Designing a minibinder against a DUF1844 protein

The target was a DUF1844 domain-containing protein from the PVC group.

Target sequence: MPEASFSFFVTTLAMQATIALGDVPEPQTNKSQENLPQAKFIVDTLGMLQEKTKGNLTQEEAALIEGVLYELRMSYVQKTGGKK

Starting binder sequence: MSKKEKRQERAAARLIKRFGKAAKKSNDPDALEEVLSWLSDYAKIFPDSKEIQELFDEFVKVLEKKESA

In silico complex, binder last:
């Protein structure tokens, strides 16, 4: 079990969201299945984490969560046809 | 590779690069092992991906250095 770190936690959630978006297959099974409500929940959780941690992240940690959220939100918007 | 498979391969590679960067910075061998596990699974899914194979080889080397203690 890896030690807890912000960056490790964020990338773990990002992987789960990417799978839920159907953007990558589930690594263990090689199956793709879209679950947009789950994807939205994870993306919103990452957004909440970004806000709660603002001002307390290293430059690298901030860039990581910013880049992850940008990509996940872009994919989510594309899959929902632009609905919020 | 199909267009869908190519998009998925790029998404997996990009995500693993971010995860791997975080794992390398932590110097946590358990985090590096998790990165390798995901890379191993995705290398089987995308056997023609040079990028995923290069990432796998990179993280094997990083983990081997940690195991030499």
């Amino acid at each position: 079990m890896p030690e807890a770190s912000f960056s490790f936690f964020v990338t773990t959630l990002a992987m789960q969201a990417t799978i839920a978006l159907g953007d990558v297959p589930e690594p263990q099974t090689n199956k793709s299945q879209e679950n947009l409500p789950q994807a939205k929940f994870i993306v919103d959780t990452l957004g909440m984490l970004q806000e709660k941690t603002k001002g307390n992240l290293t430059q690298e940690e901030a860039a990581l969560i910013e880049g992850v959220l940008y990509e996940l939100r872009m994919s989510y918007v594309q899959k929902t046809g632009g609905k919020k | 590779m199909s267009k869908k498979e190519k998009r998925q391969e790029r998404a997996a590679a990009r995500l693993i690069k971010r995860f791997g960067k975080a794992a390398k910075k932590s110097n946590d061998p358990d985090a590096l092992e998790e990165v390798l596990s995901w890379l191993s699974d995705y290398a089987k899914i995308f056997p023609d991906s040079k990028e995923i194979q290069e990432l796998f080889d990179e993280f094997v080397k990083v983990l081997e250095k940690k195991e030499s203690a």

The structures and binding outcomes described here were all computed, with no affinity measurements behind them.

The first variant changed binder Tyr42 to Ile and was a far poorer predicted binder than the starting design. From the binder's second helix, the tyrosine had rested against target Met15, Val24, Pro25 and Pro27 and hydrogen-bonded to the Pro25 backbone. With isoleucine, the binder could not be placed reliably, perhaps because a short, branched side chain could not span the target's helix and loop as the ring had.

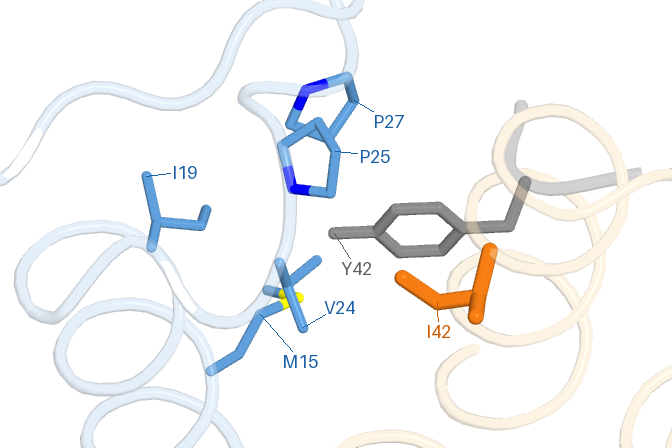
Binder Tyr42 (gray) to Ile (orange), with target Met15, Ile19, Val24, Pro25 and Pro27 in blue. Only one of the repeated predictions is pictured each time, with dashes for its possible hydrogen bonds; the text counts only contacts that most of the models share.

Changing Asp28 to Ser, in a binder loop, left predicted affinity about the same. Aspartate had touched target Pro2 and hydrogen-bonded to the Glu3 backbone. Serine only grazed Pro2, while binder Arg18 gained contact with target Val68. The hydrogen bond seemed dispensable, but the starting design remained the running best.

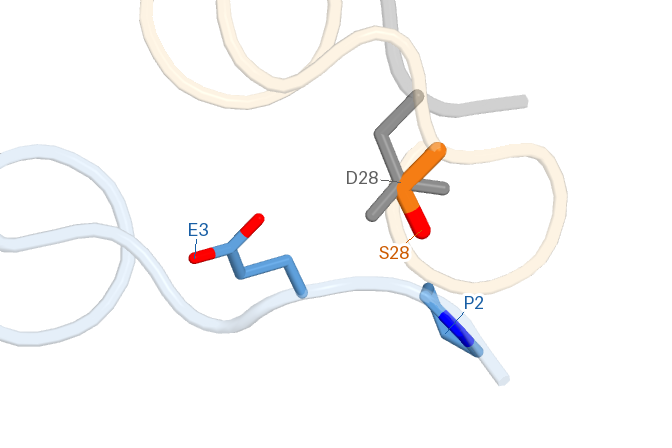
Binder Asp28 to Ser, beside target Pro2 and Glu3.

The replacement of Phe46 to Ile, in another binder loop, was predicted to impair binding. Phenylalanine had lain against target Pro25, whereas isoleucine found no lasting partner, and binder Gln8 lost its Pro25 contact too. Aromatic rings stack well on proline, and isoleucine probably lacked the reach to substitute.

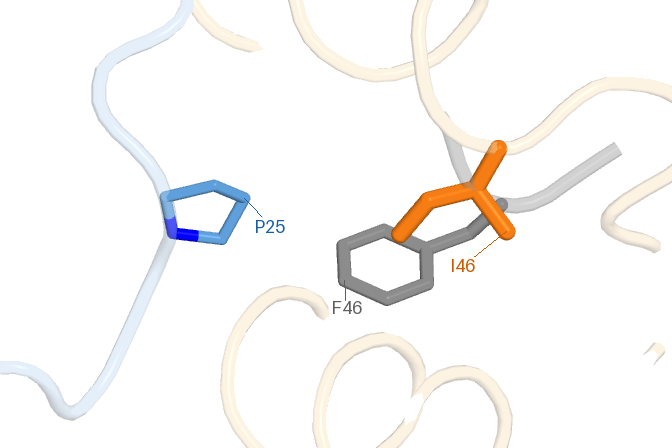
Binder Phe46 to Ile, beside target Pro25.

A variant combining binder Phe19 to Leu, Asp30 to Glu and Tyr42 to Glu was a poorer predicted binder. Phe19, in the first helix, had met target Phe8 and Thr11, and Asp30, in the second, had met target Met1 and Pro2. No dependable complex emerged. A charge in Tyr42's largely nonpolar site was a plausible cause, though the three effects could not be separated.

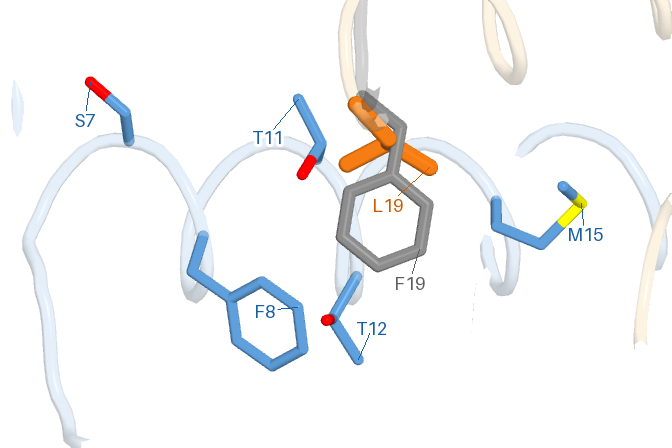
Binder Phe19 to Leu, overlaid on the earlier design's pose, near target Phe8, Thr11 and Met15.

When binder Asp41 was changed to Trp, predicted affinity fell. This second-helix position kept its contact with target Pro27 and added Gln28, so the contacts did not explain the loss. Touching more of the target was no guarantee of improvement.

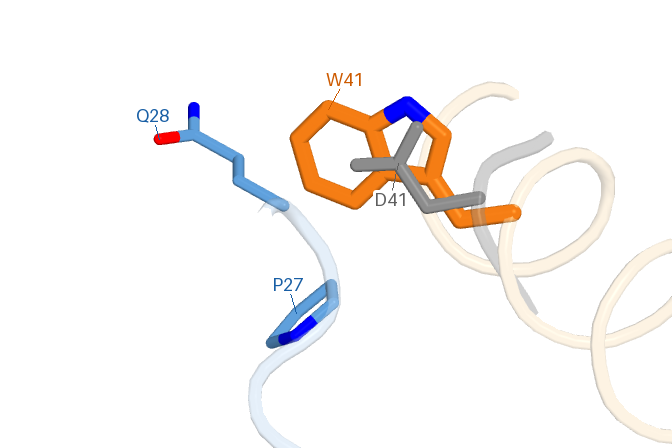
Binder Asp41 to Trp, beside target Pro27 and Gln28.

Three replacements in the binder's first helix, Ala12 to Gly, Arg18 to Phe and Phe19 to Asn, together lowered predicted affinity. Ala12 had brushed target Val24, and Arg18 had touched target Gly67 and formed a salt bridge with Glu71. The variant's placement was uncertain. Glycine may have loosened the helix, or polar asparagine may have suited target Phe8 poorly.

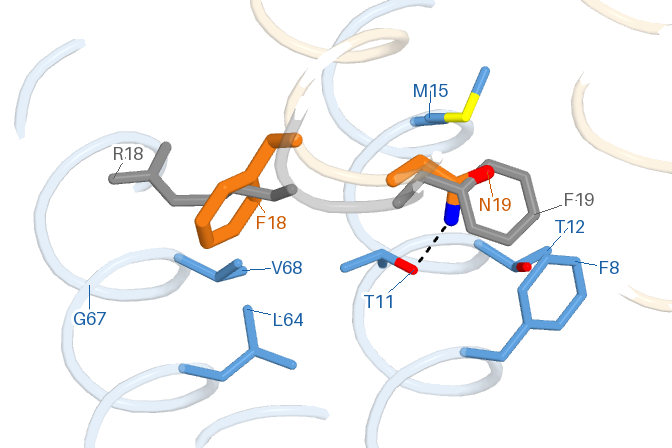
Binder Phe19 to Asn and Arg18 to Phe, with target Phe8, Thr11, Leu64 and Gly67.

Combining binder Arg14 to Tyr, Asp28 to Ile and Asp30 to Leu gave a far poorer predicted binder. It removed a salt bridge from the first helix to target Glu71, along with both aspartates facing the target's N-terminus. No trustworthy arrangement was found, and no single replacement could be blamed.

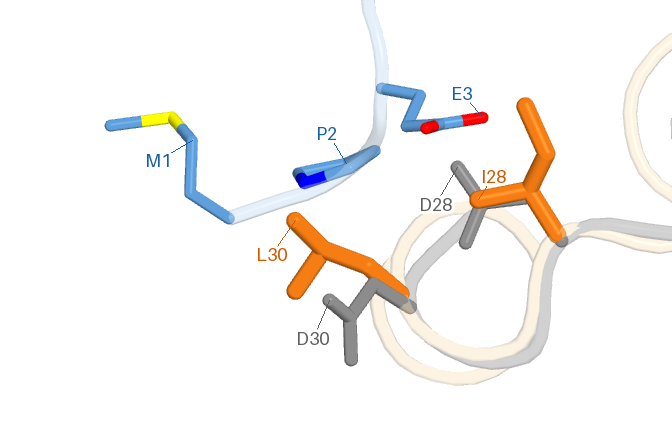
Binder Asp30 to Leu and Asp28 to Ile, overlaid on the earlier design's pose, near target Met1, Pro2 and Glu3.

Glu34 to Gln, in the binder's second helix, made little difference to predicted binding. Glutamine gave up the glutamate's contact with target Phe8, and binder Asp30 lost its contact with target Pro2. Neither apparently contributed much, and the replacement was not kept.

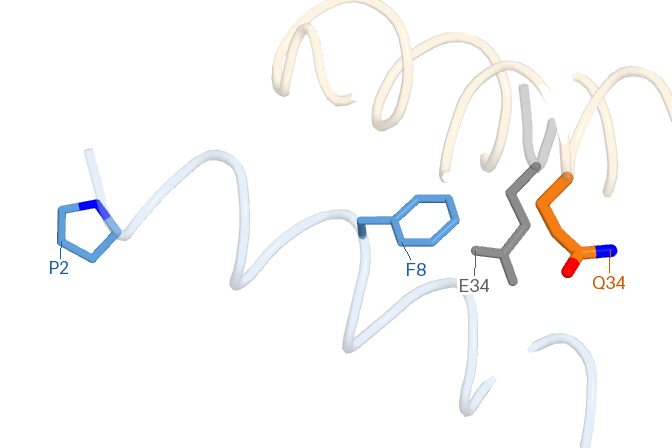
Binder Glu34 to Gln, with target Pro2 and Phe8.

With binder Tyr42 changed to Gly, predicted affinity fell sharply. No side chain remained to cover target Met15 and the loop around Pro25, and the binder had no well-defined position. Losing the ring was the likely cause, possibly compounded by glycine's tendency to destabilize helices.

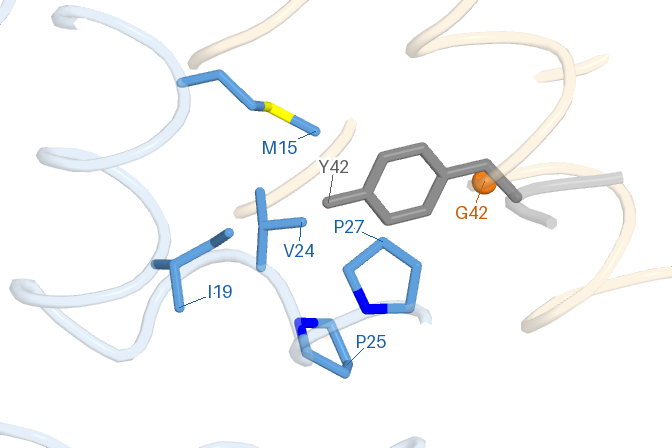
Binder Tyr42 to Gly, with target Met15, Val24, Pro25 and Pro27.

A variant carrying binder Arg14 to Glu, Ile16 to Pro and Phe19 to Tyr was a poorer predicted binder. Glu14 lost the salt bridge to the like-charged target Glu71. Pro16 grazed target Met15 as isoleucine had, and Tyr19 added target Ser7 to Phe8 and Thr11. Binder Leu15 also lost contact with target Thr18. Charge reversal, a proline-strained helix or the added hydroxyl could each have contributed.

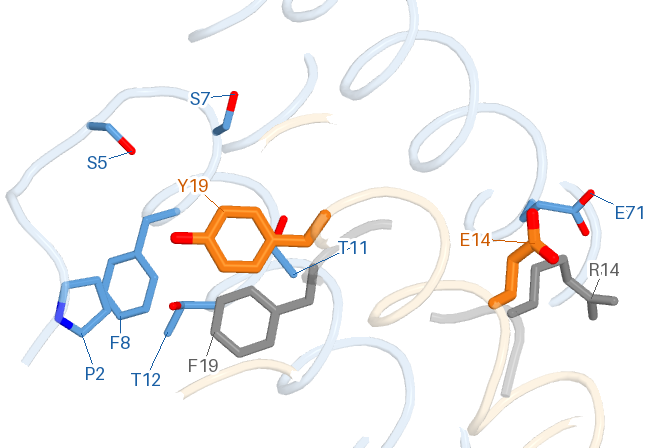
Binder Phe19 to Tyr and Arg14 to Glu, with target Ser7, Phe8, Thr11 and Glu71.

Changing Ile45 to Ser, in the binder's second helix, was predicted to impair binding. Isoleucine had nestled against target Pro25, Pro27 and Asn30, while serine made only a hydrogen bond to Asn30. That bond apparently did not repay the lost nonpolar contact with the prolines.

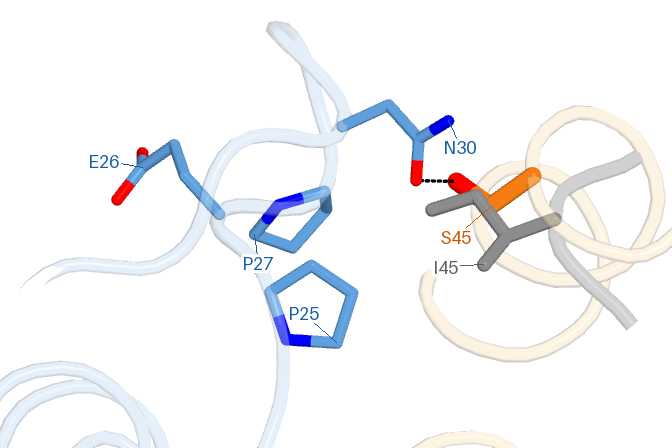
Binder Ile45 to Ser, with target Pro25, Pro27 and Asn30.

Binder Tyr42 to Gln produced a far poorer predicted binder. The tyrosine's contacts with target Met15 and the Pro25 loop gave way to an unreliable model of the complex. Glutamine can donate hydrogen bonds but has no broad nonpolar face, which suggested that hydrogen bonding alone was not enough here.

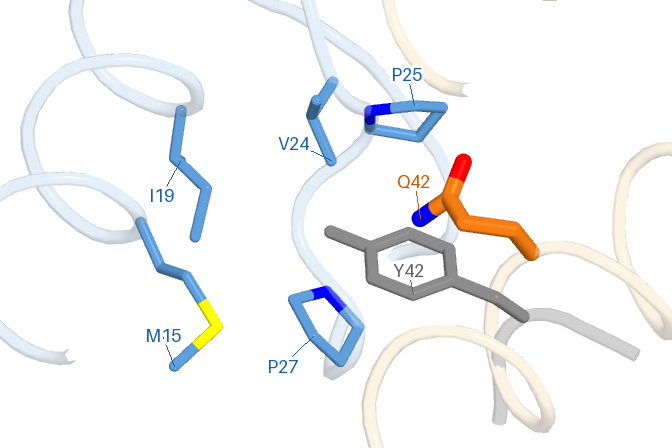
Binder Tyr42 to Gln, with target Met15, Val24, Pro25 and Pro27.

Changing binder Phe19 to Met, still on the starting design, raised predicted affinity greatly. Methionine kept the contacts with target Phe8 and Thr11 and also reached Met15. Binder Ala22 and Ala23 now met target Phe8, and binder Pro29 met target Pro2. A slim, flexible, nonpolar chain may have let the helix settle closer than a rigid ring allowed. This variant became the running best.

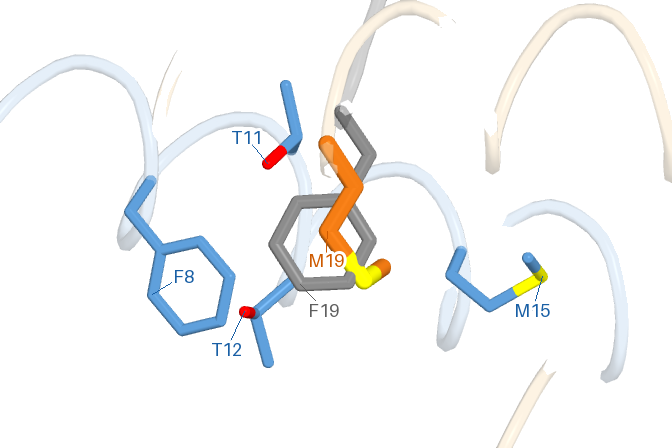
Binder Phe19 to Met, with target Phe8, Thr11, Thr12 and Met15.

On that background, binder Arg14 to Lys left predicted binding essentially unchanged. Lysine preserved the salt bridge with target Glu71, so either positive side chain seemed to serve. The running best kept arginine.

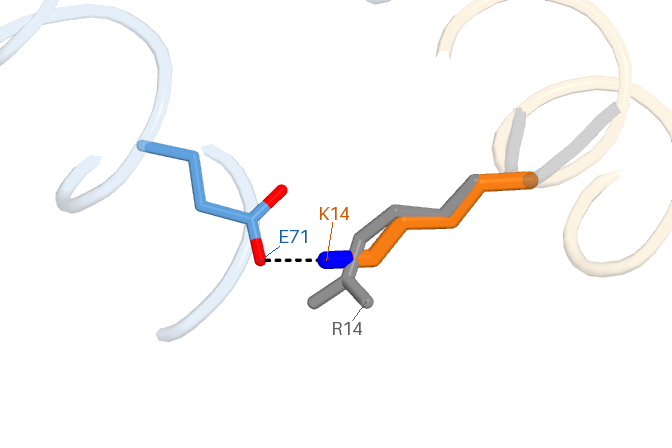
Binder Arg14 to Lys, beside target Glu71.

The variant with binder Tyr42 changed to Phe was about as good a predicted binder as the running best. Tyrosine had contacted target Met15, Pro25 and Pro27, whereas phenylalanine lay against Met15 and Val24 and lacked the backbone hydrogen bond. Target Val24 also exchanged a contact with binder Gln8 for one with binder Ala12. Set beside the isoleucine, glycine and glutamine results, this suggested that the ring mattered more than the hydroxyl. Tyrosine was retained.

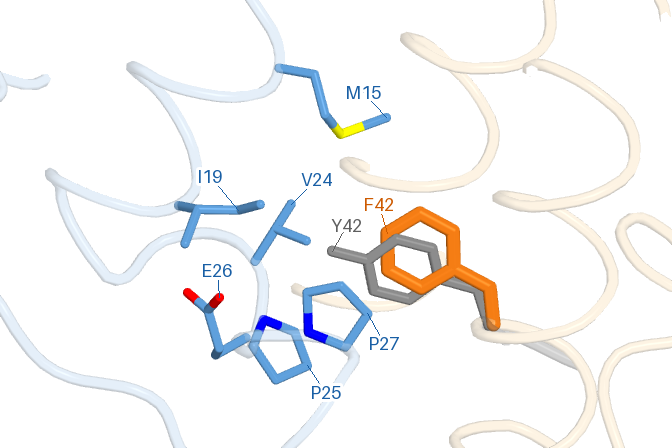
Binder Tyr42 to Phe, with target Met15, Val24, Pro25 and Pro27.

Arg18 to Leu, in the binder's first helix, was predicted to improve binding. The position traded a salt bridge with target Glu71 for contact with target Leu64. Burying two leucines against each other was plausibly worth more than an ion pair competing with water, especially with binder Arg14 still available to Glu71. Leu18 joined Met19 in the running best.

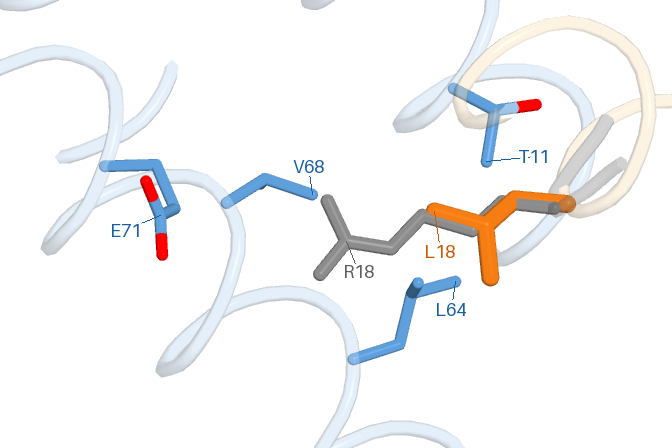
Binder Arg18 to Leu, with target Thr11, Leu64, Val68 and Glu71.

When binder Lys4 to Ala, Val35 to Leu and Phe46 to Leu were made together, predicted affinity fell steeply. Lys4, in the first helix, had only skimmed target Ser32, as Val35, in the second, had skimmed target Phe8. The variant could not be positioned with confidence. Losing the ring beside target Pro25 echoed Phe46 to Ile, but crowding by the larger binder Leu35 was also possible.

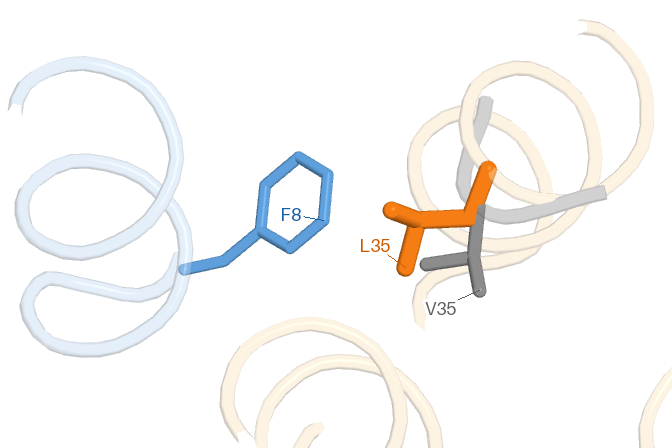
Binder Val35 to Leu, overlaid on the earlier design's pose, near target Phe8.

A variant combining binder Ala31 to Glu, Glu54 to Ser and Lys66 to Gln was a better predicted binder. Glu31, in the second helix, touched target Phe8 as alanine had, while the two third-helix positions made no persistent target contact before or after. The contacts did not account for the gain, and no one replacement could be credited. All three entered the running best.

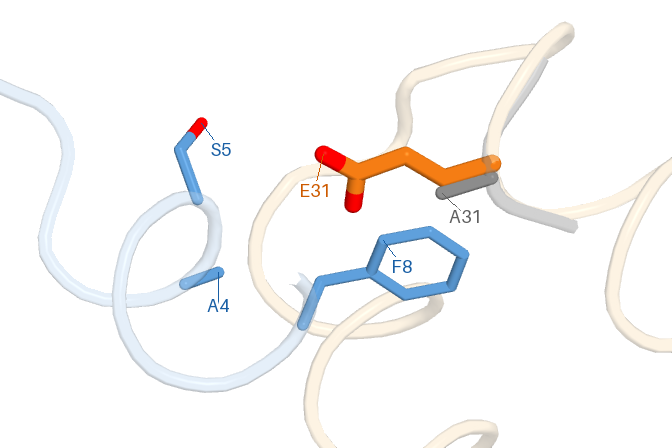
Binder Ala31 to Glu, with target Ala4, Ser5 and Phe8.

Changing binder Ile45 to Gln was predicted to impair binding severely. Isoleucine had still been covering target Pro25, Pro27 and Asn30, and with glutamine no convincing complex was found. As with serine, a polar side chain seemed ill suited to the two proline rings.

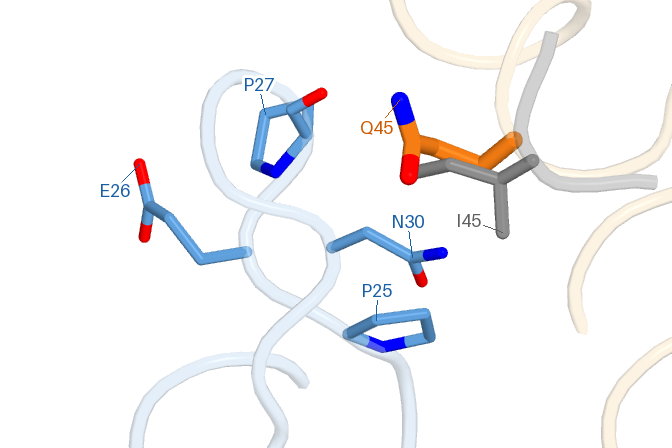
Binder Ile45 to Gln, overlaid on the earlier design's pose, near target Pro25, Pro27 and Asn30.

The best design overall carried Arg18 to Leu, Phe19 to Met, Ala31 to Glu, Glu54 to Ser and Lys66 to Gln. It was a far better predicted binder than the starting design, and its interface was modelled with confidence.

Final binder sequence: MSKKEKRQERAAARLIKLMGKAAKKSNDPDELEEVLSWLSDYAKIFPDSKEIQSLFDEFVKVLEKQESA

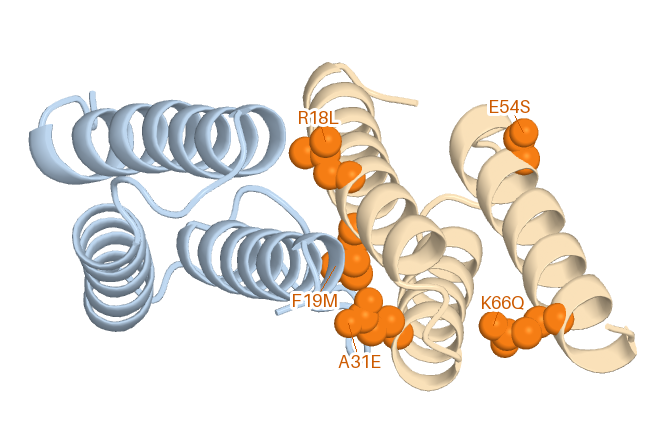
The whole final complex, with the target in pale blue, the binder in pale orange and the side chains that differ from the start as orange spheres.

Against the target's helices, the predictions favored nonpolar side chains of modest bulk along the binder's first helix. Flexible Met19 was much preferred to phenylalanine beside target Phe8 and Thr11, and Leu18, on target Leu64, was preferred to arginine. In the final model, binder Ala22 and Ala23 also lay against target Phe8, binder Leu15 and Trp38 covered target Met15, and binder Gln8 hydrogen-bonded to target Ser32, although these positions were never varied. Positive binder residues met the target's glutamates, with Lys21 and Lys25 pairing with Glu60 and, in earlier models, either arginine or lysine at position 14 pairing with Glu71.

Against the target loop bearing Pro25 and Pro27, the predictions favored an aromatic ring at binder position 42, either tyrosine or phenylalanine, supported by nonpolar Ile45 and aromatic Phe46. They argued against a nonaromatic residue at 42, a polar one at 45, a shorter aliphatic one at 46 and tryptophan at 41. Overall, they rewarded well-fitted nonpolar contact more than the preservation of any one hydrogen bond or salt bridge.